Nanobody variants against a NifU C-terminal domain protein

The target was a NifU C-terminal domain-containing protein of the NIF system for iron-sulfur cluster assembly. The site lay on its helices, where nonpolar side chains sat among charged ones, and the binder was a nanobody (VHH).

Target sequence: MINREQVEAVLDKIRPAIQSDGGDVDLINIREDNVIEVRLKGACGTCPMATLTLKAGIERVMKEEIPEVVEVINV

Starting nanobody: EVQLVESGGGLVQPGGSLRLSCAASGFTIGDNYMSWVRQAPGKGLEWIGRIDDSGDTYYNPSLKSLVTISRDNSKNTLYLQMNSLRAEDTATYYCAKIYMIPAGNRYKPVYAYWGQGTTVTVSS

Here is the predicted structure of the unmutated complex.
């Protein structure tokens, strides 16, 4: 049972690192198959390579904190 | 439940040495990245150093000669050894469980869990 509060709590831990570079992340949706949909914003949201590596970093933290998470995707 | 409890702070004379401890529960220190950070009165947070899951250590260059980070995995405890202490080392010292993620052109620490801090006062 992954709820929005769980996911936002993890994102809040991540946000300072992203925001220091002028980026940000929004939670868009939690799918029933436990895929977390986020939107990467700011300076990092326009560079495909930086977006890909950041998404992978967020996914790793999310899975460590919430083992039920299947994947984090940037939408 | 992840918990971190710092201890070993107190009053110490200039030039003295002190070893701080950070007892961890809810996770294995040896499998994680851990960091020490301090905050002097009226100032922002200052990174001291980290120890990676490999055991490799990295330090703030301005503090490298004064501090040593170590751990005892059998006690699940992180240590900060401080030597040649000065008045400007007066601060609250925190340990943290961290993740390292790419952000911009570098890796940035995510401070996932913090201890309550232990206060070190360096005064004659």
């Amino acid at each position: 049972m992954i709820n929005r509060e769980q996911v936002e709590a993890v994102l809040d831990k991540i946000r300072p690192a992203i925001q220091s570079d002028g980026g940000d992340v929004d939670l868009i949706n939690i799918r029933e198959d436990n895929v977390i949909e986020v939107r990467l914003k700011g300076a990092c949201g326009t560079c495909p390579m930086a977006t890909l590596t950041l998404k992978a970093g967020i996914e790793r933290v999310m899975k460590e904190e919430i083992p039920e998470v299947v994947e984090v995707i940037n939408v | 439940e992840v918990q971190l409890v710092e201890s070993g702070g107190g009053l110490v004379q200039p030039g003295g040495s002190l070893r701080l401890s950070c007892a961890a529960s809810g996770f294995t220190i040896g499998d994680n990245y851990m960091s020490w950070v301090r905050q002097a009165p009226g100032k922002g947070l200052e990174w001291i150093g980290r120890i990676d899951d490999s055991g490799d250590t990295y330090y703030n260059p301005s503090l490298k000669s004064l501090v040593t980070i170590s751990r005892d995995n059998s006690k699940n405890t992180l240590y900060l050894q401080m030597n040649s202490l000065r008045a400007e080392d007066t601060a609250t010292y925190y340990c943290a469980k961290i993740y390292m993620i790419p952000a911009g052109n570098r890796y940035k620490p995510v401070y996932a869990y913090w201890g309550q801090g232990t206060t070190v006062t360096v005064s004659s």

All structures and outcomes described here were computed, and none was confirmed by experiment. Residues are numbered sequentially along each chain, without an antibody numbering scheme. Each variant was made from, and compared with, the best design up to that point, called the parent.

The starting nanobody engaged the target through its CDR3 loop. Binder Y99 lay against target V61, E64 and E65, and both it and binder Y113 hydrogen bonded to E65. Binder I101 rested on target G57, and binder P102 on target T53. Binder K108 reached target A17, S20 and D21, while binder V110 covered target K13 and I14. The binder's backbone added hydrogen bonds from G104 to target D21 and from A112 to target K13.

The first variant combined the binder mutations S54D, in CDR2, and A112M, in CDR3, and gave a large predicted loss. S54 had made no lasting contact with the target, whereas A112 had been close enough to bond to target K13 through its backbone. The mutated nanobody could not be placed on the target with confidence, and this variant alone could not show which change was responsible.

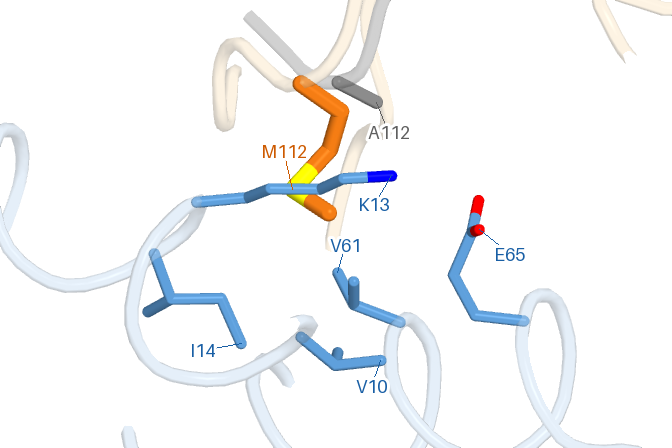
A112M laid onto the parent's pose, with the old side chain in gray, the new one in orange, and target V10, K13, I14, V61 and E65 in blue. In every panel, a dashed line is a polar contact in that particular model; only those that persist from model to model count as bonds in the text.

A112M on its own also produced a large predicted loss. No reliable pose emerged, so the methionine was enough to upset the modelled complex. Methionine has the same backbone groups as alanine, which suggests a problem of bulk: the longer side chain may have kept the loop from approaching target K13 closely enough to bond.

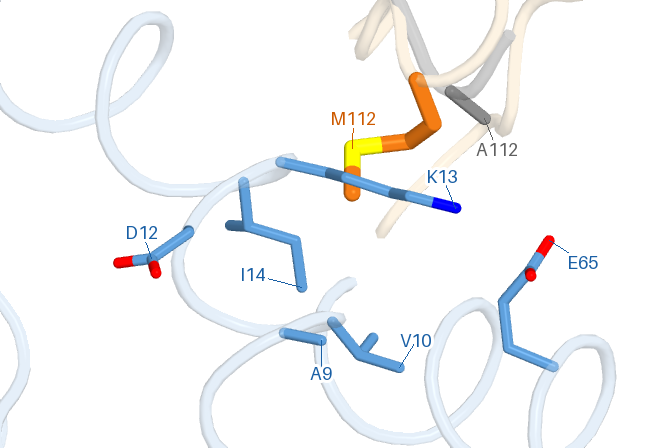
A112M superimposed on the parent's pose, near target A9, V10, D12, K13, I14 and E65.

Pairing P102F with A112M led to a large predicted loss as well. An aromatic ring replaced the compact proline that had rested on target T53, and the binder's position became uncertain. Since A112M had been damaging alone, the result showed only that phenylalanine at 102 did not rescue it.

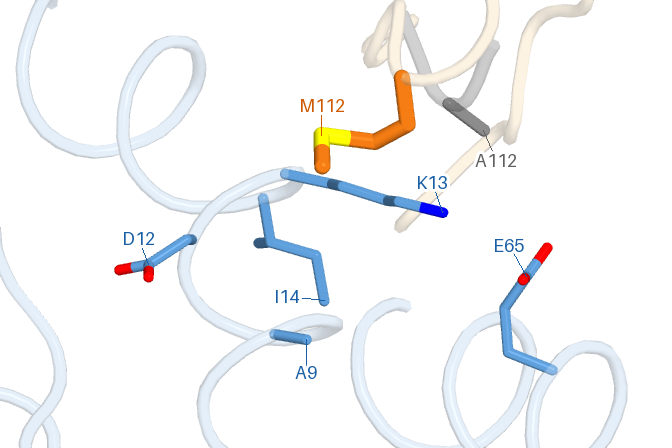
A112M from the variant with P102F, laid onto the parent's pose beside target A9, D12, K13, I14 and E65.

The single mutation P102S caused a large predicted loss. Proline had offered target T53 a small nonpolar surface, and with serine there was no dependable bound arrangement. A polar hydroxyl may have suited this spot poorly, or the loop may have loosened with nothing to compensate for the missing ring.

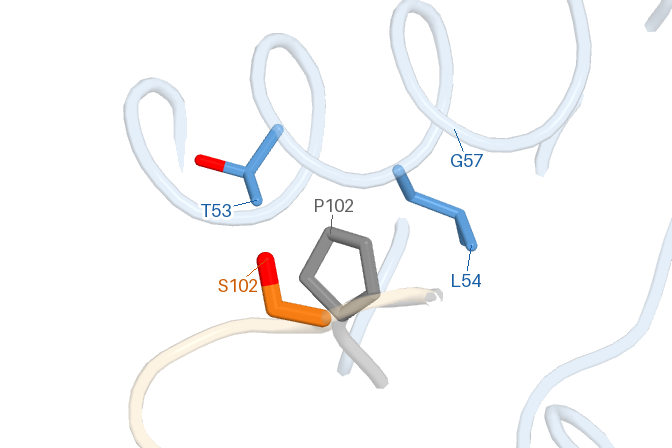
P102S with target T53, L54 and G57.

A large predicted loss followed from Y99F. The tyrosine had lain against target V61, E64 and E65 and hydrogen bonded to E65. Phenylalanine kept the ring and lacked only the hydroxyl, yet the complex was no longer predicted with confidence. The likely inference is that the bond from this hydroxyl to the glutamate helped anchor the loop, and that ring packing could not stand in for it.

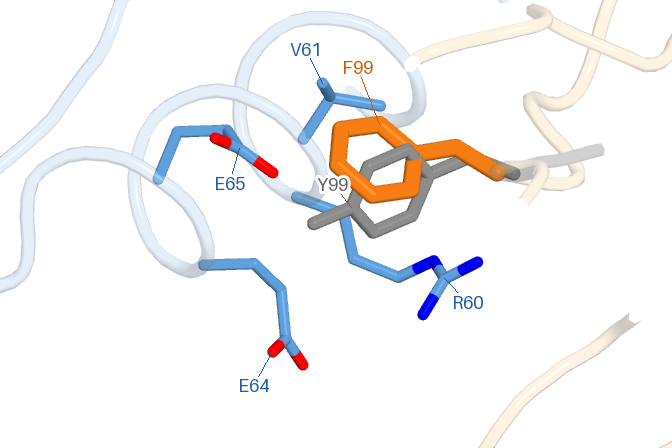
Y99F overlaid on the parent's pose, with target R60, V61, E64 and E65.

Y58D in CDR2, together with Y111F in CDR3, resulted in a large predicted loss. Binder Y58 had no consistent target contact and Y111 only grazed target K13, so the contacts did not explain why the variant lacked a credible pose. Either tyrosine might have supported the binder's own loop structure, but the pair did not separate their effects.

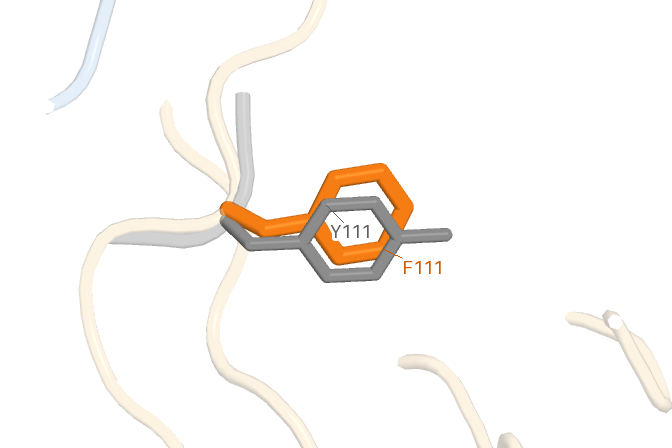
Y111F laid onto the parent's pose, with no target residue near enough to draw.

With V110L, the outcome was a large predicted loss. Valine had fitted against target K13 and I14, while the leucine variant had no well-defined position. Both side chains are nonpolar, so shape was the probable issue. Leucine reaches farther, and it lacks the branch next to the backbone that helps valine favor an extended chain.

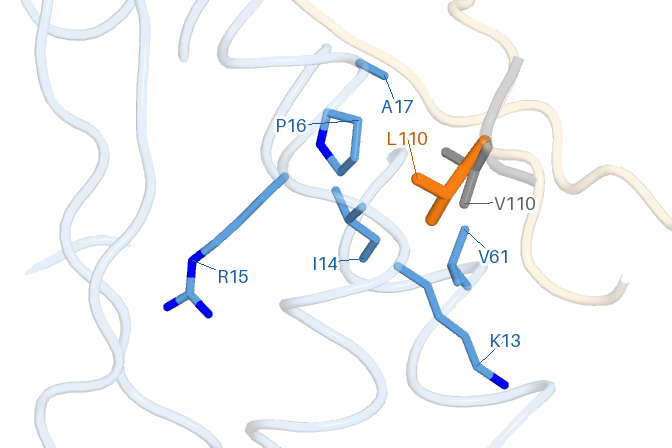
V110L on the parent's pose, among target K13, I14, R15, P16, A17 and V61.

The combination of Y99D and G104N brought a large predicted loss. Aspartate removed the ring that had covered target V61 and put a negative charge where the parent faced target E64 and E65. Asparagine added a side chain to a glycine whose backbone had bonded to target D21. Either could have been harmful, and there was no trustworthy pose to help distinguish them.

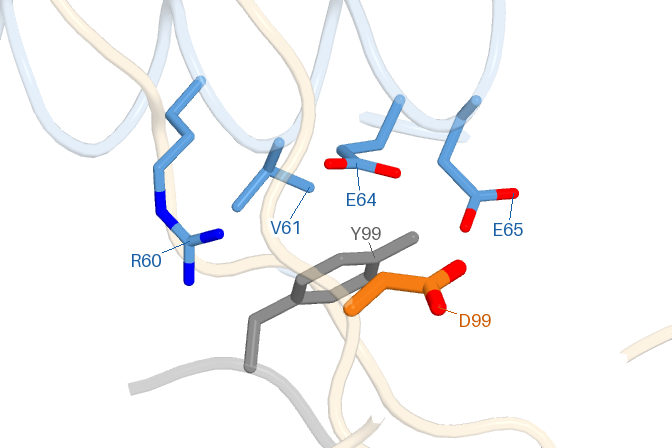
Y99D superimposed on the parent's pose, facing target R60, V61, E64 and E65.

K108E with Y113D likewise came out as a large predicted loss. Binder K108 had lain across target A17, hydrogen bonded to S20 and formed a salt bridge with D21, while binder Y113 had both touched and bonded to target E65. Each mutation put an acid where the target already presented one. Charge repulsion was a plausible reason that no convincing complex appeared, although neither change was tested alone.

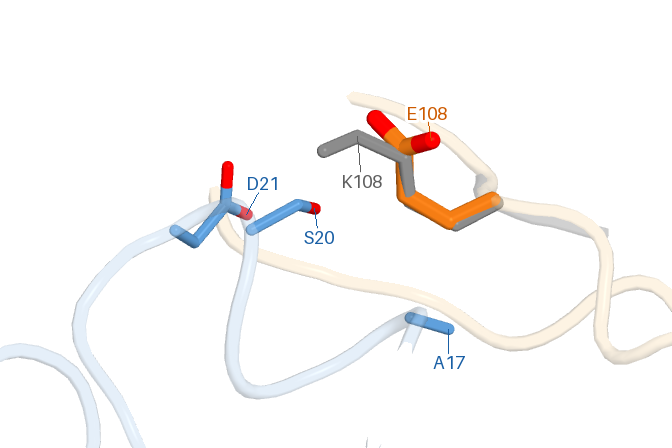
K108E laid onto the parent's pose, next to target A17, S20 and D21.

I101L left the prediction essentially unchanged, and the parent was kept. Isoleucine had rested on target G57, and leucine spread onto target L54 and I58 as well. Elsewhere, the backbone hydrogen bond from binder G104 to target D21 disappeared. The two effects may have offset each other; in any case, wider nonpolar contact did not make a better design here.

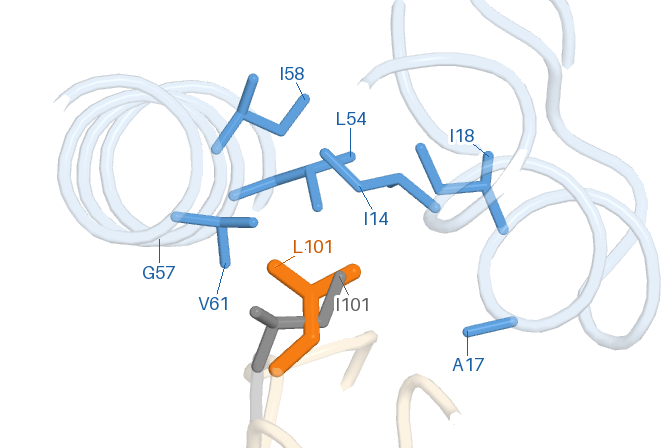
I101L among target I14, A17, I18, L54, G57, I58 and V61.

For Y99K, the result was a large predicted loss. Lysine might seem a natural partner for target E64 and E65, but the variant could not be positioned reliably. Taken with Y99F, this suggested that the site favored a flat ring against target V61 together with a hydroxyl held toward E65, a combination that a flexible positive side chain could not supply.

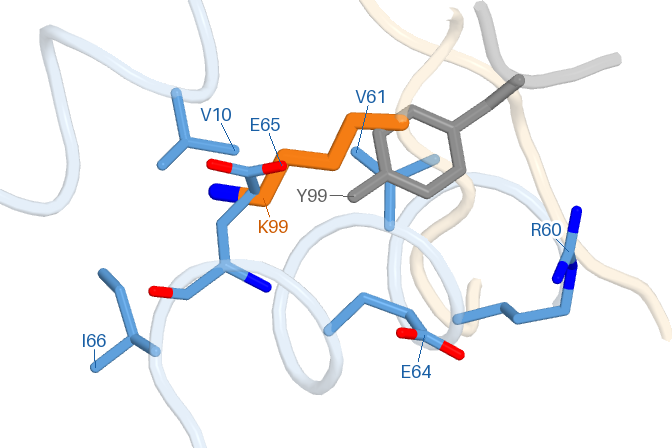
Y99K overlaid on the parent's pose, with target V10, R60, V61, E64, E65 and I66.

Y107W, in CDR3, gave a predicted gain and became the new parent. Neither tyrosine nor tryptophan at this position kept up a contact with the target. The visible change was at binder I101, which now lay against target A17 in addition to G57. The larger ring may have adjusted or steadied the loop from within, though the contacts did not establish how.

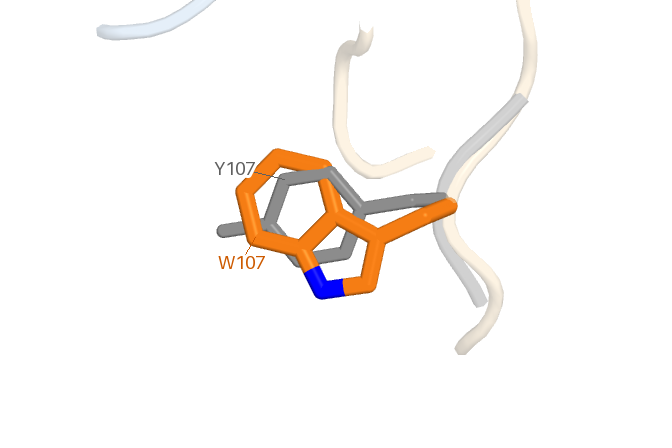
Y107W, with no target residue close enough to be shown.

On the parent carrying W107, I101Y produced a large predicted loss. Isoleucine had sat against target A17 and G57, small residues that let a neighboring side chain come close to the helices. The tyrosine variant had no reliable pose. Since leucine had been tolerated earlier, the space seemed to accept a medium aliphatic group more readily than a long, rigid ring with a polar tip.

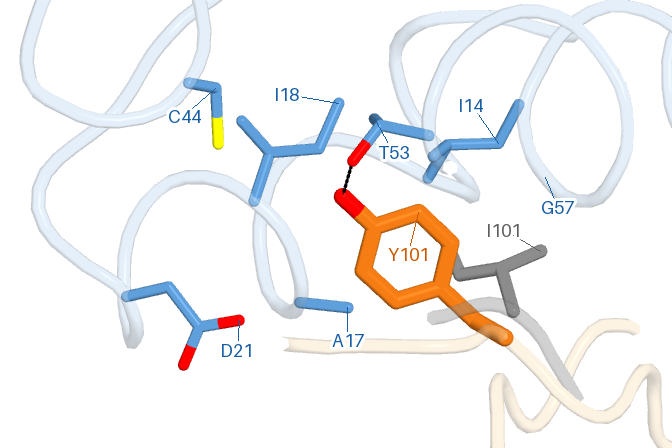
I101Y with target I14, A17, I18, D21, C44, T53 and G57.

A large predicted loss came with P109G. The proline had only brushed target A17, so little direct contact was at stake, yet the binder's placement became uncertain. Proline restricts the backbone and glycine frees it, so the mutation may have disordered the stretch that presented binder K108 and V110 to the target.

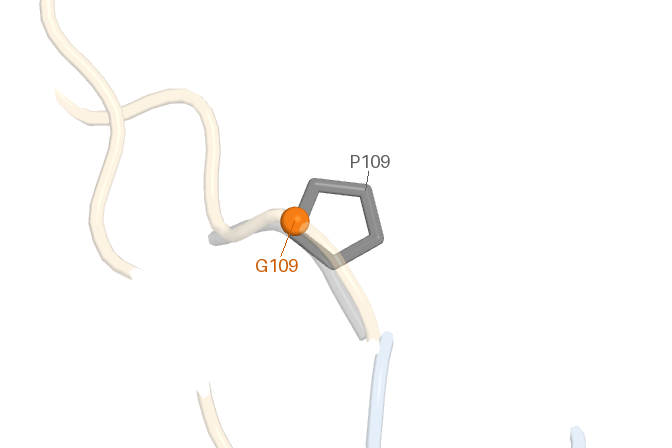
P109G, with no target residue within drawing range.

I101V and K108N together gave a large predicted loss. Valine shortened the side chain that had reached target A17 and G57. Asparagine lacked both the length with which lysine had crossed target A17 to S20 and the charge that had paired with D21. No clear bound arrangement remained, and the loss could not be assigned to either mutation.

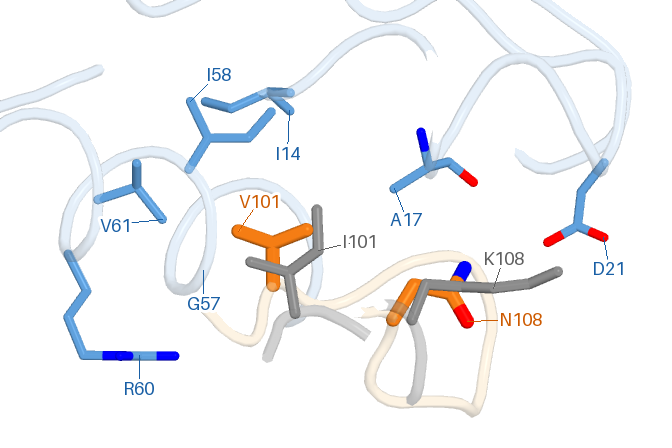
The I101V and K108N variant laid onto the parent's pose, with target I14, A17, D21, G57, I58, R60 and V61.

P102F and A112M, now combined on the W107 parent, again led to a large predicted loss. As before, they altered the residues that had met target T53 and K13, and the complex could not be modelled confidently. Whatever the tryptophan contributed, it did not make this pair acceptable.

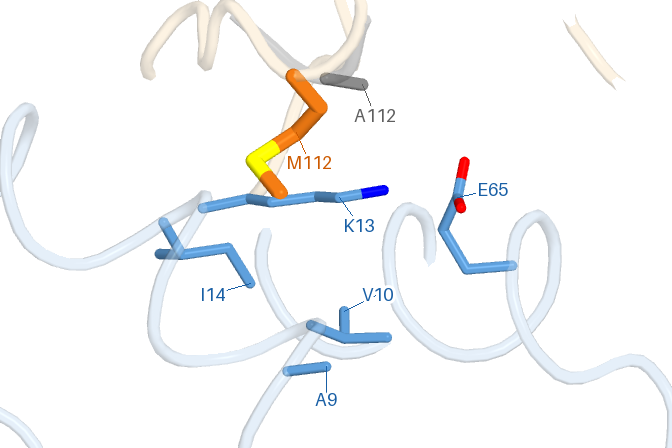
A112M superimposed on the W107 parent's pose, near target A9, V10, K13, I14 and E65.

D31S in CDR1, with Y58D in CDR2, made no appreciable predicted difference and was not carried forward. Neither position held a contact with the target before or after mutation. The tolerance of Y58D here pointed toward Y111F as the source of the earlier loss from that pair, but only tentatively, since both the parent and the accompanying mutation differed.

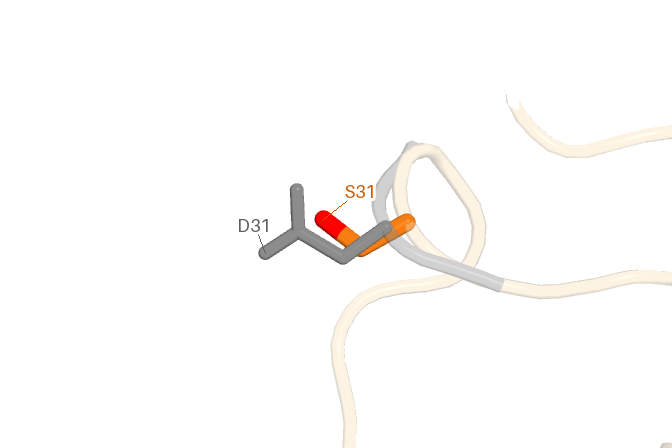
D31S, with no target residue near enough to appear.

The adjacent CDR3 mutations P102A and A103V yielded a predicted gain, and both were kept. Alanine at 102 only skimmed target T53 and L54, where proline had rested on T53. At 103, alanine had lightly touched target A17, I18 and D21, and valine now sat against D21. Meanwhile, binder I101 lost its contact with target A17, and target D21 lost both its hydrogen bond to the binder's G104 backbone and its salt bridge with binder K108.

The contacts explained this gain only in part, since several were given up. The loop may have settled into a better overall fit, with more bulk at 103 and less at 102, but neither mutation could be credited alone. In light of P102S, proline was evidently replaceable in at least one setting, perhaps because alanine stayed nonpolar or because the neighboring valine compensated.

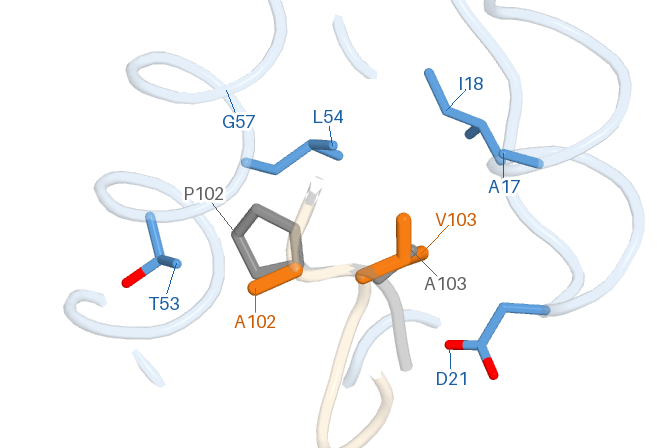
P102A and A103V with target A17, I18, D21, T53, L54 and G57.

The best design overall carried P102A, A103V and Y107W, and represented a large predicted gain over the start.

Final nanobody: EVQLVESGGGLVQPGGSLRLSCAASGFTIGDNYMSWVRQAPGKGLEWIGRIDDSGDTYYNPSLKSLVTISRDNSKNTLYLQMNSLRAEDTATYYCAKIYMIAVGNRWKPVYAYWGQGTTVTVSS

Its interface was predicted with confidence and was carried by CDR3. Binder Y99, I101, V110, A112 and Y113 made the same contacts as at the start, K108 still met target A17 and S20, and V103 lay against target D21. The final model also showed a salt bridge from binder K97 to target E65 and a backbone hydrogen bond from binder M100 to target R60.

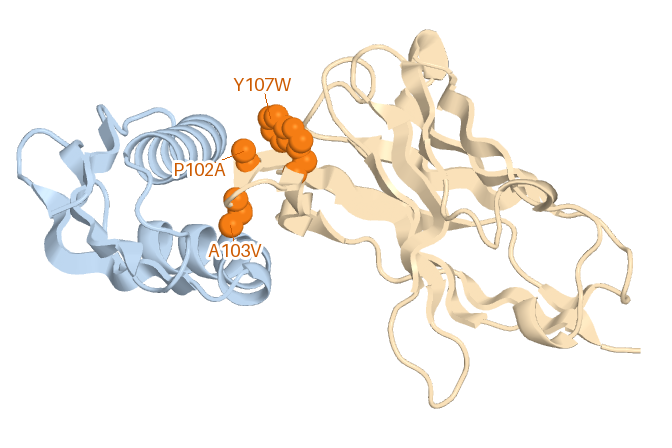
The whole final complex, with the target in pale blue, the binder in pale orange and the side chains that differ from the start as orange spheres.

Taken together, the predictions favored a binder that surrounded target E65 with hydrogen bond donors and positive charge, here Y99, Y113 and K97. The evidence was clearest for tyrosine at 99, which neither phenylalanine nor lysine could replace. Near target K13 and I14, they favored compact residues, with valine at binder position 110 and alanine at 112. Over target G57, isoleucine or leucine suited binder position 101. Toward target T53 and D21, the best combination was alanine at 102 with valine at 103. Lysine remained at 108 to meet target A17 and S20, although it was never changed alone and the best design did without its salt bridge. Tryptophan at 107 and proline at 109 were preferred despite little or no target contact, probably for their effect on loop shape.

The predictions argued against extra bulk at binder positions 110 and 112, tyrosine at 101, serine at 102 and glycine at 109. Acidic residues facing target D21, E64 or E65 also looked unfavorable, though that evidence came only from paired mutations. Even conservative changes such as Y99F and V110L carried large predicted losses, so the modelled site appeared to depend on the exact shape of a side chain and the placement of its polar groups.